# Side-chain changes in a nanobody against a Burkholderiaceae carrier domain-containing protein

The target is a carrier domain-containing protein from Burkholderiaceae.

Target sequence: MSLSMNNKGIESKVIEIVARTFDVDQSEITMDTIAADVDGWDSLAHATLVIRLEKNFNTTLDLKKASAAQSLGDIVSLIEASIK

Starting nanobody (VHH), numbered sequentially along the chain: QVQLQESGGGLVQAGGSLRLSCAASGHTSSILVMGWFRQAPGKEREFVGAILPRFGITSYADSVKDRFTISRDNAKNTVYLEMNNLKPEDTAVYYCAASDEPPLEGLDEREVDYWGQGTQVTVSS

Computed backbone of the complex, before any changes:
């Protein structure tokens, strides 16, 4: 079964990138995860994460919306909107 | 294929101020981080500070925190290092650095992709 870039495909890839960026187990990350749940997720690391997501999805995210995102679900929604 | 050119170095009295500039040219769209390192005689090159120009986010070494400020002019592909309350121990060659890789904790020297030639800053007592 081929994996398309639907919502579940985007969620899975975002989780992978977050886990790799912060060196945490993917099983500990959900769409409700916030920066406070993850060690080292400060404003600089958030900017780094945004850049890595943009490169993976070949898109450019709105910086104000990316900065305002509270949860991983918010980030996934932002990516979905940017790649429509 | 990126060139970095520093300017603004010189001799300054202790307690004084100096502003360095670093202009990037060439394939500058790949640059994600710009920053400054310095090397005093007989010492290892050390991190001073960095900026993510797109985000305006800065990071500084503890030794210069609250005295140095990094800013940018994205239209000119230029970053600045404003140095205030300078001390003799700030005497060094200051190098502009740039990277195509985003950092987690500031700019690691081993992650630097492009270096300037350096500009001398001398702080007299």
């Amino acid at each position: 079964m081929s994996l398309s870039m639907n919502n579940k495909g985007i969620e899975s890839k975002v989780i992978e990138i977050v886990a790799r960026t912060f060196d945490v187990d993917q099983s500990e990350i959900t769409m409700d995860t916030i920066a406070a749940d993850v060690d080292g997720w400060d404003s600089l690391a958030h900017a780094t994460l945004v850049i890595r997501l943009e490169k993976n999805f070949n898109t450019t995210l709105d910086l104000k919306k990316a900065s305002a995102a509270q949860s991983l679900g918010d980030i996934v929604s932002l990516i979905e909107a940017s790649i429509k | 294929q990126v060139q970095l050119q520093e300017s603004g170095g010189g001799l300054v009295q202790a307690g004084g101020s100096l502003r360095l500039s670093c202009a990037a040219s060439g394939h500058t769209s790949s640059i994600l981080v710009m920053g400054w390192f310095r090397q005093a005689p007989g010492k290892e090159r050390e991190f001073v500070g960095a900026i993510l120009p797109r985000f305006g986010i800065t990071s500084y070494a503890d030794s210069v925190k609250d005295r140095f400020t990094i800013s940018r002019d994205n239209a000119k592909n230029t970053v600045y290092l404003e140095m205030n309350n300078l001390k003799p121990e700030d005497t060094a060659v200051y190098y502009c650095a740039a990277s195509d890789e985003p950092p987690l904790e500031g700019l690691d020297e081993r992650e630097v992709d492009y270096w300037g030639q350096g500009t001398q800053v001398t702080v007299s007592s």

All structures and changes in binding described here are computed predictions rather than measurements.

## F55Y

With F55Y in the nanobody's CDR2, predicted binding goes down sharply. In the starting design, F55 lies against a hydrophobic patch formed by target A47, V50, I51 and L63. The tyrosine variant cannot be placed on the target with confidence, perhaps because the patch has neither room nor a polar partner for the added hydroxyl. The starting design remains the template, the best design so far, on which each variant is built.

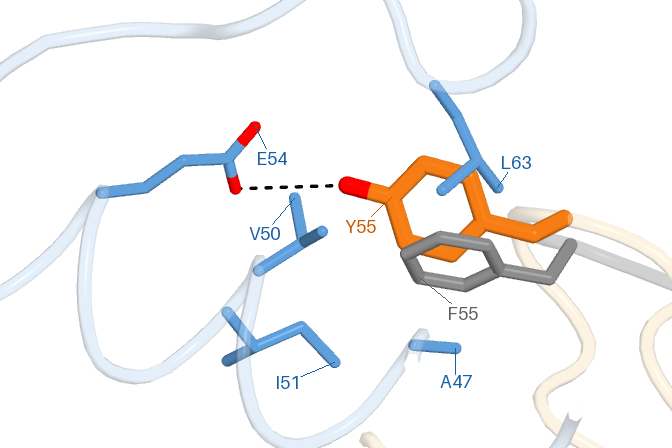
F55Y beside target A47, V50, I51, E54 and L63, with the old side chain in gray, the new one in orange and target residues in blue. Each close-up shows one of several predicted models, with close polar atoms joined by dashes; a bond that most other predictions lack is treated as absent in the text.

## I57V

Upon I57V, the complex is predicted to form more readily. Valine, one carbon smaller, keeps this CDR2 position in contact with target S43 and L44, although nanobody R54 loses its hydrogen bond to the backbone of target L61. The contacts do not explain the gain; the smaller side chain may simply sit more comfortably. I57V enters the template.

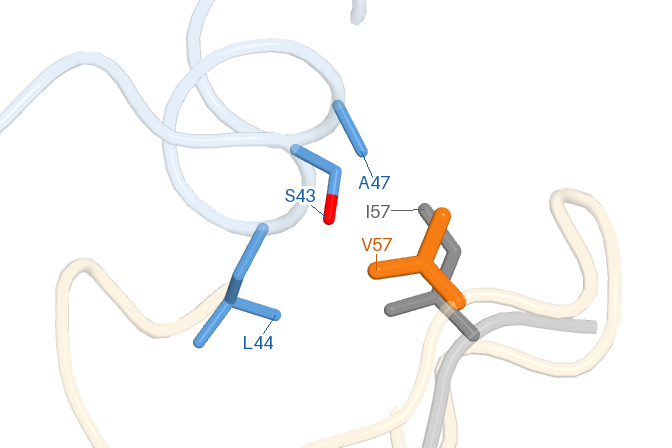
I57V with target S43, L44 and A47.

## G106Y

The computed verdict on G106Y is reduced binding. Glycine at this CDR3 position only grazes target L44, and tyrosine finds no lasting partner. Elsewhere, nanobody R54 regains its bond to target L61, and nanobody E101 forms a salt bridge with target K55. These additions leave the decline unexplained, and the template keeps its glycine.

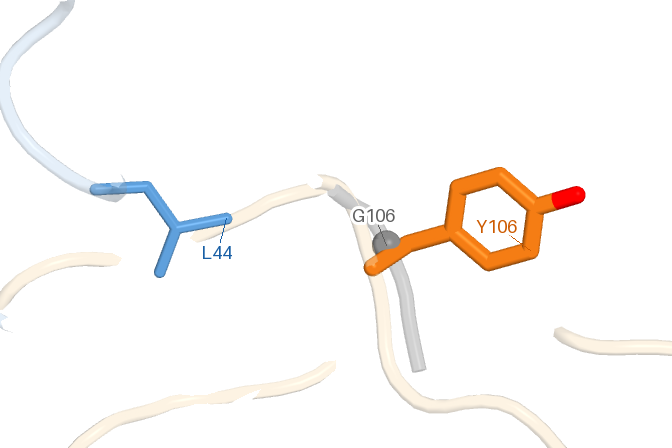
G106Y with target L44.

## S59T

Variant S59T gives about the same predicted affinity as the template. Serine, in CDR2, just reaches target L44, whereas threonine, with its extra methyl group, rests against it. The closer contact brings no evident benefit, and the change is not retained.

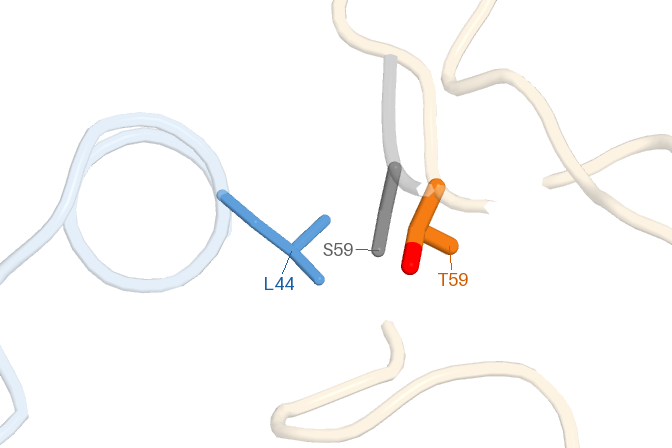
S59T with target L44.

## F55H/L104E

Relative to the template, modelled binding deteriorates greatly with F55H/L104E. Histidine still meets target A47, V50, I51 and L63, but with a smaller, more polar ring. In CDR3, leucine covers target T21, A45 and T48, while the glutamate replacing it only brushes target R52. Nanobody P102 also loses contact with target T48. Both changes put polar groups where nonpolar ones had packed, so either could be responsible, and neither is kept.

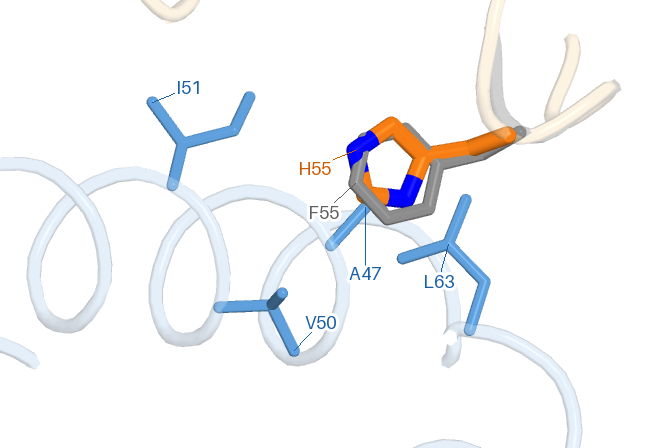
F55H with target A47, V50, I51 and L63.

## L32F/P102E

With L32F/P102E, predicted binding falls steeply. In the template, L32 of CDR1 lightly touches target I51 and K55, and P102 of CDR3 sits against target T48 and I51. The variant brings a bulky ring and a charge to the surroundings of I51, and it yields no reliable arrangement of the complex. This pair alone cannot show which change is at fault, and the template stands.

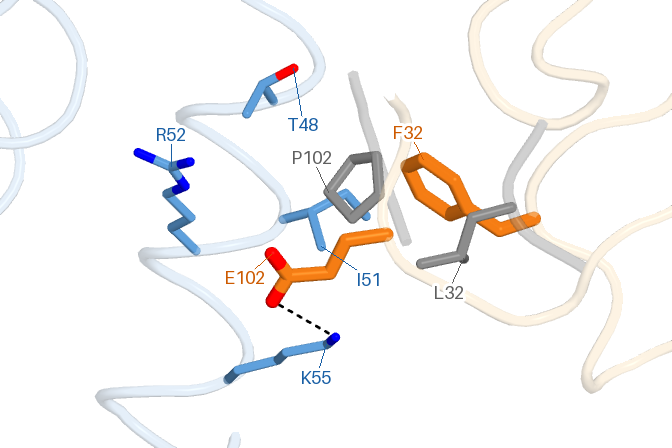
L32F/P102E with target T48, I51, R52 and K55.

## L32F

Upon L32F alone, the complex is expected to form far less readily. Leucine's marginal contact with target I51 and K55 again gives way to an uncertain placement of the nanobody. A broad, rigid ring may fit poorly here or disturb the neighbouring loops. Since L32F is sufficient for a large loss, the preceding variant says little about P102E. The change is discarded.

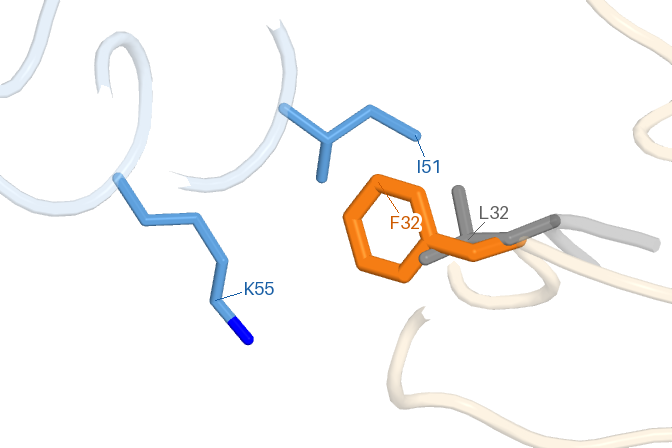
L32F with target I51 and K55.

## F55V

The prediction for F55V is greatly reduced binding. Of the patch that phenylalanine covers, valine retains only target L63, giving up A47, V50 and I51. Nanobody L52 now meets target I51, and nanobody V57 exchanges target S43 for A47, but these adjustments evidently do not compensate. Hydrophobic character alone seems insufficient without the reach of the ring, and F55 stays.

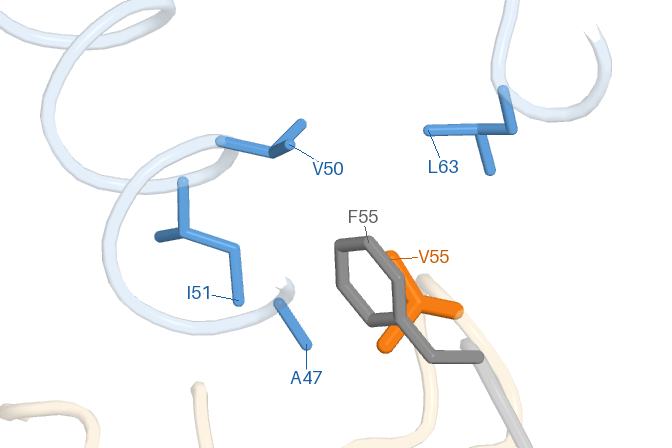
F55V with target A47, V50, I51 and L63.

## R54L

Variant R54L shows a large predicted loss of affinity. In the template, this CDR2 arginine forms a salt bridge with target E54 and lies against target L63. Leucine could supply nonpolar contact but cannot pair with a carboxylate, and the variant has no well-defined position on the target. The arginine's polar end probably helps to locate the loop, and it is retained.

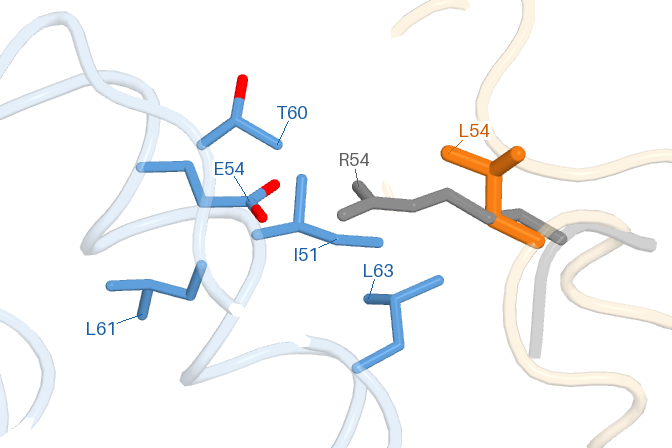
R54L with target I51, E54, T60, L61 and L63.

## L32K/E105K

Compared with the template, predicted binding improves with L32K/E105K. Lysine at position 32 settles against target I51, which leucine only skirts, presumably using its flexible hydrocarbon stem where a ring fits poorly. Position 105, in CDR3, stays at the edge of target L44 despite the charge reversal. Nanobody R54 trades its contact with target L63 for the hydrogen bond to the L61 backbone.

The pair also makes the nanobody more positive, which may suit a target with many acidic residues, though neither lysine forms a salt bridge. The gain cannot be assigned to either change, and both join I57V in the template.

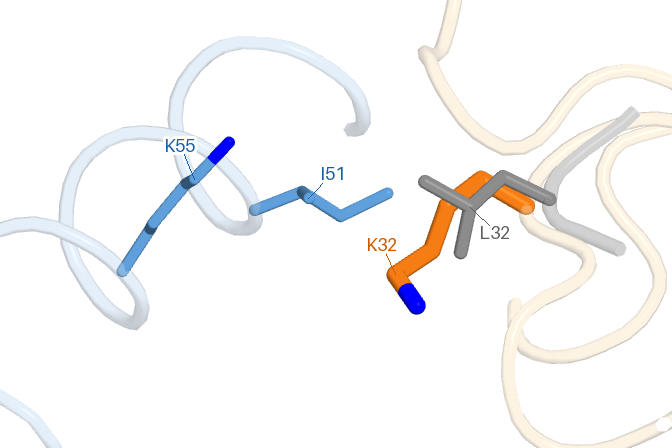
L32K with target I51 and K55.

## F55I/E101G

With F55I/E101G, computed binding goes down markedly. The variant removes both the ring covering target A47, V50, I51 and L63 and the CDR3 glutamate that pairs with target K55 in the current template. No trustworthy binding mode emerges. The result agrees with the earlier changes at position 55, but the missing charge or glycine's added flexibility could also contribute. Neither change is adopted.

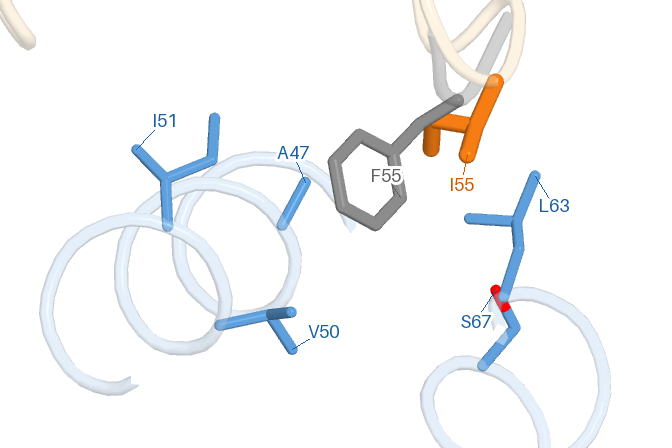
F55I, with the variant laid onto the earlier design's pose, beside target A47, V50, I51, L63 and S67.

## G106Y with K32 and K105 present

Upon G106Y in the lysine-bearing template, the complex is predicted to form more readily. As before, tyrosine replaces a glycine that scarcely reaches target L44 and makes no persistent target contact itself. This time, nanobody D100 gains a backbone hydrogen bond to target K55.

The effect is probably indirect, perhaps through the shape of CDR3, since tyrosine restricts the backbone more than glycine does. The same change is unfavourable without the lysines, one of which is its immediate neighbour, so its value appears to depend on context. G106Y is carried forward.

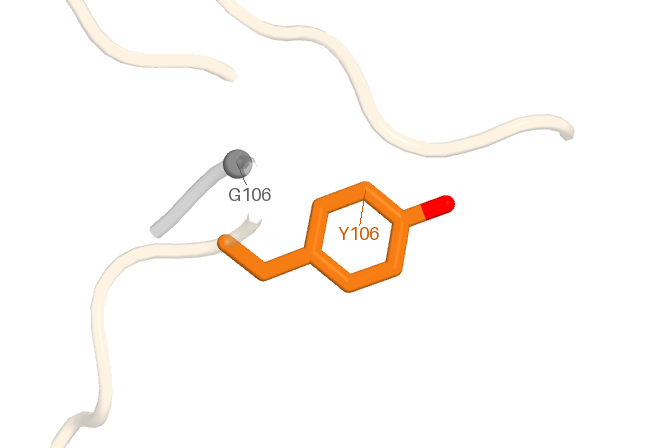
G106Y, with no target residue close enough to be drawn.

## E111D

The computed verdict on E111D is essentially unchanged binding. Neither side chain at this CDR3 position engages the target steadily, so shortening it while preserving its charge has little to disturb. The template keeps E111.

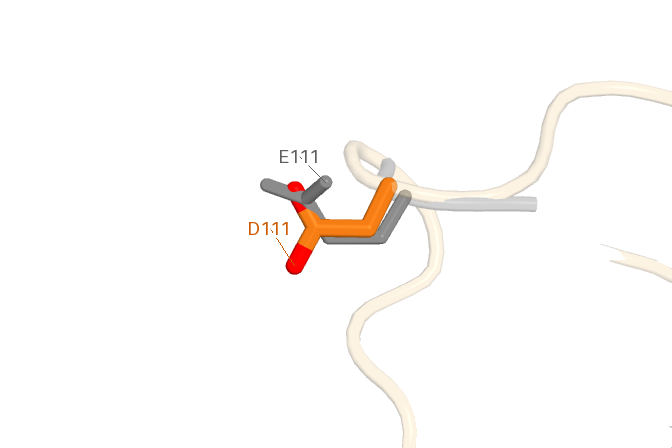
E111D, with no target residue near enough to be shown.

## D100L/K105E

Variant D100L/K105E carries a large predicted loss of affinity. Position 100 no longer makes its backbone hydrogen bond to target K55, while the restored E105 remains at the margin of target L44. Nanobody K32 loses target I51 and nanobody L52 loses target A47, although nanobody R54 recovers target L63.

Leucine has the same backbone groups as aspartate, so the lost bond suggests a shifted loop. Either the new hydrophobic side chain or the charge reversal might cause this, and the pair is set aside.

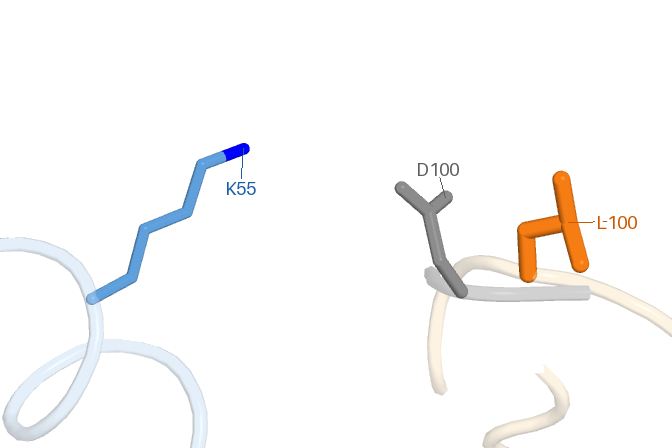
D100L with target K55.

## D100P/P102Y

Against the template, modelled binding deteriorates severely with D100P/P102Y. The template uses the backbone of D100 to bond with target K55 and the ring of P102 to pack against target T48 and I51; the variant cannot be docked with confidence. Proline constrains the backbone at position 100, while tyrosine releases that constraint at 102 and adds bulk. Either could reshape CDR3, and neither is kept.

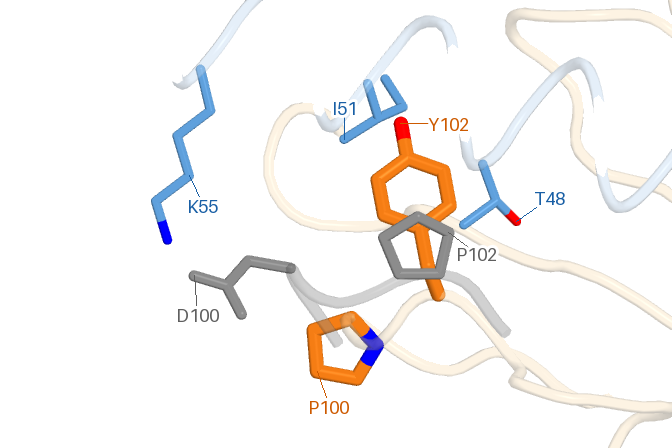
D100P/P102Y with target T48, I51 and K55.

## R54K

With R54K, predicted binding drops substantially. Lysine preserves the salt bridge with target E54 but not the hydrogen bond to the backbone of target L61, and nanobody V57 loses target S43. Charge alone is therefore insufficient. The L61 bond is unlikely to be the whole explanation, since I57V improves the prediction while losing it. Arginine's greater length and broad guanidinium group probably both matter, and R54 stays.

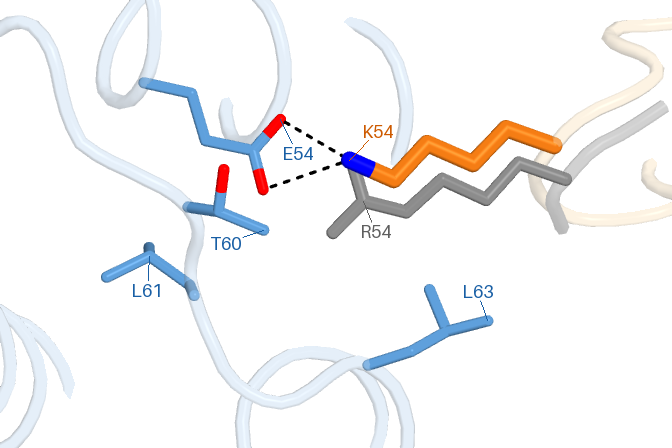
R54K with target E54, T60, L61 and L63.

## P102S

Upon P102S, the complex is expected to form much less readily. Serine stays against target T48 and adds a hydrogen bond to it, but lacks proline's contact with target I51. The bond from nanobody D100 to target K55 and the contact of nanobody L52 with target A47 also disappear, while nanobody R54 gains target L63. Proline's nonpolar surface and rigidity seem to be worth more than the new hydrogen bond, and it is retained.

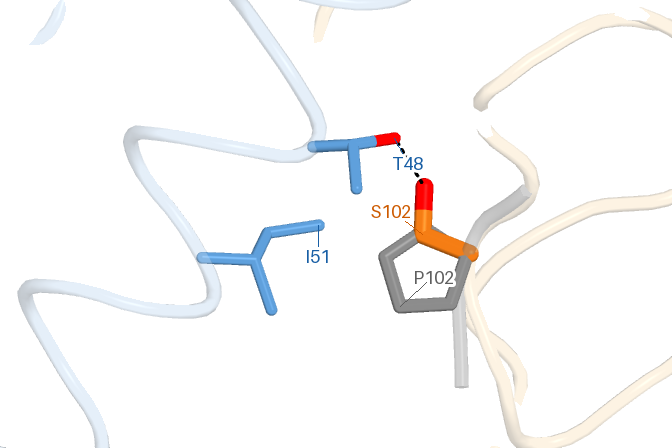
P102S with target T48 and I51.

## L52F/E101N

The prediction for L52F/E101N is reduced binding. In CDR2, leucine contacts target L44 and A47, and phenylalanine extends this to T48 and I51. Asparagine at 101 gives up the salt bridge with target K55 and only skims that residue, which pairs with nanobody D100 instead. Broader contact thus does not ensure a better prediction. The ring may crowd the interface, or the replacement bridge may be poorer; the two effects cannot be separated, and the template is unchanged.

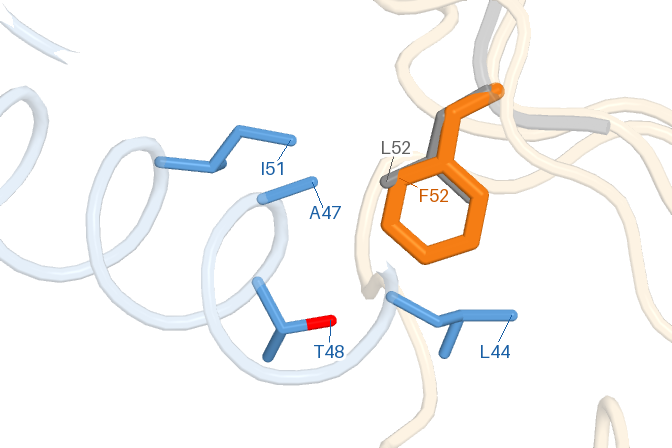
L52F with target L44, A47, T48 and I51.

## The resulting design and the target's preferences

The best design is L32K/I57V/E105K/G106Y. It has a confidently modelled interface and is predicted to bind far better than the starting nanobody.

Its sequence is: QVQLQESGGGLVQAGGSLRLSCAASGHTSSIKVMGWFRQAPGKEREFVGAILPRFGVTSYADSVKDRFTISRDNAKNTVYLEMNNLKPEDTAVYYCAASDEPPLKYLDEREVDYWGQGTQVTVSS

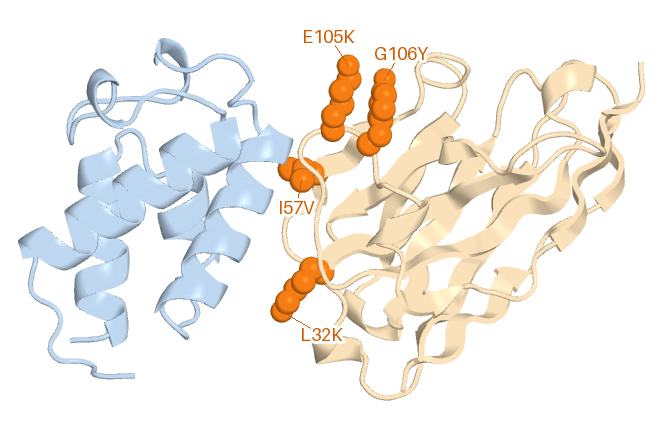
The whole final complex, with the target in pale blue, the nanobody in pale orange and the side chains that differ from the start as orange spheres.

The predictions favor a binder that covers the largely nonpolar helical surface from target S43 to I51 and supplies polar partners for target E54 and K55. In CDR2, this means phenylalanine at 55 against target A47, V50, I51 and L63, and arginine at 54 reaching target E54 and the L61 backbone. Valine is preferred to isoleucine at 57, beside target S43 and L44, with leucine retained at 52.

In CDR3, the predictions favor proline at 102 against target T48 and I51, alongside the P103 backbone bond to target T48. Leucine at 104 covers target T21, A45 and T48, while the D100 backbone and the E101 carboxylate engage target K55. The evidence for these last positions is less direct, because 100, 101 and 104 are changed only in pairs and 103 is untested. Lysines at nanobody positions 32 and 105 are favored together, and tyrosine at 106 helps only in their presence.

The predictions argue against a smaller or more polar side chain at nanobody position 55, leucine or even lysine at 54, phenylalanine at 32, and loss of the proline at 102. Conservative changes at 59 and 111 make little difference. The computed gains all come from keeping the central phenylalanine, arginine and proline intact and adjusting the residues around them.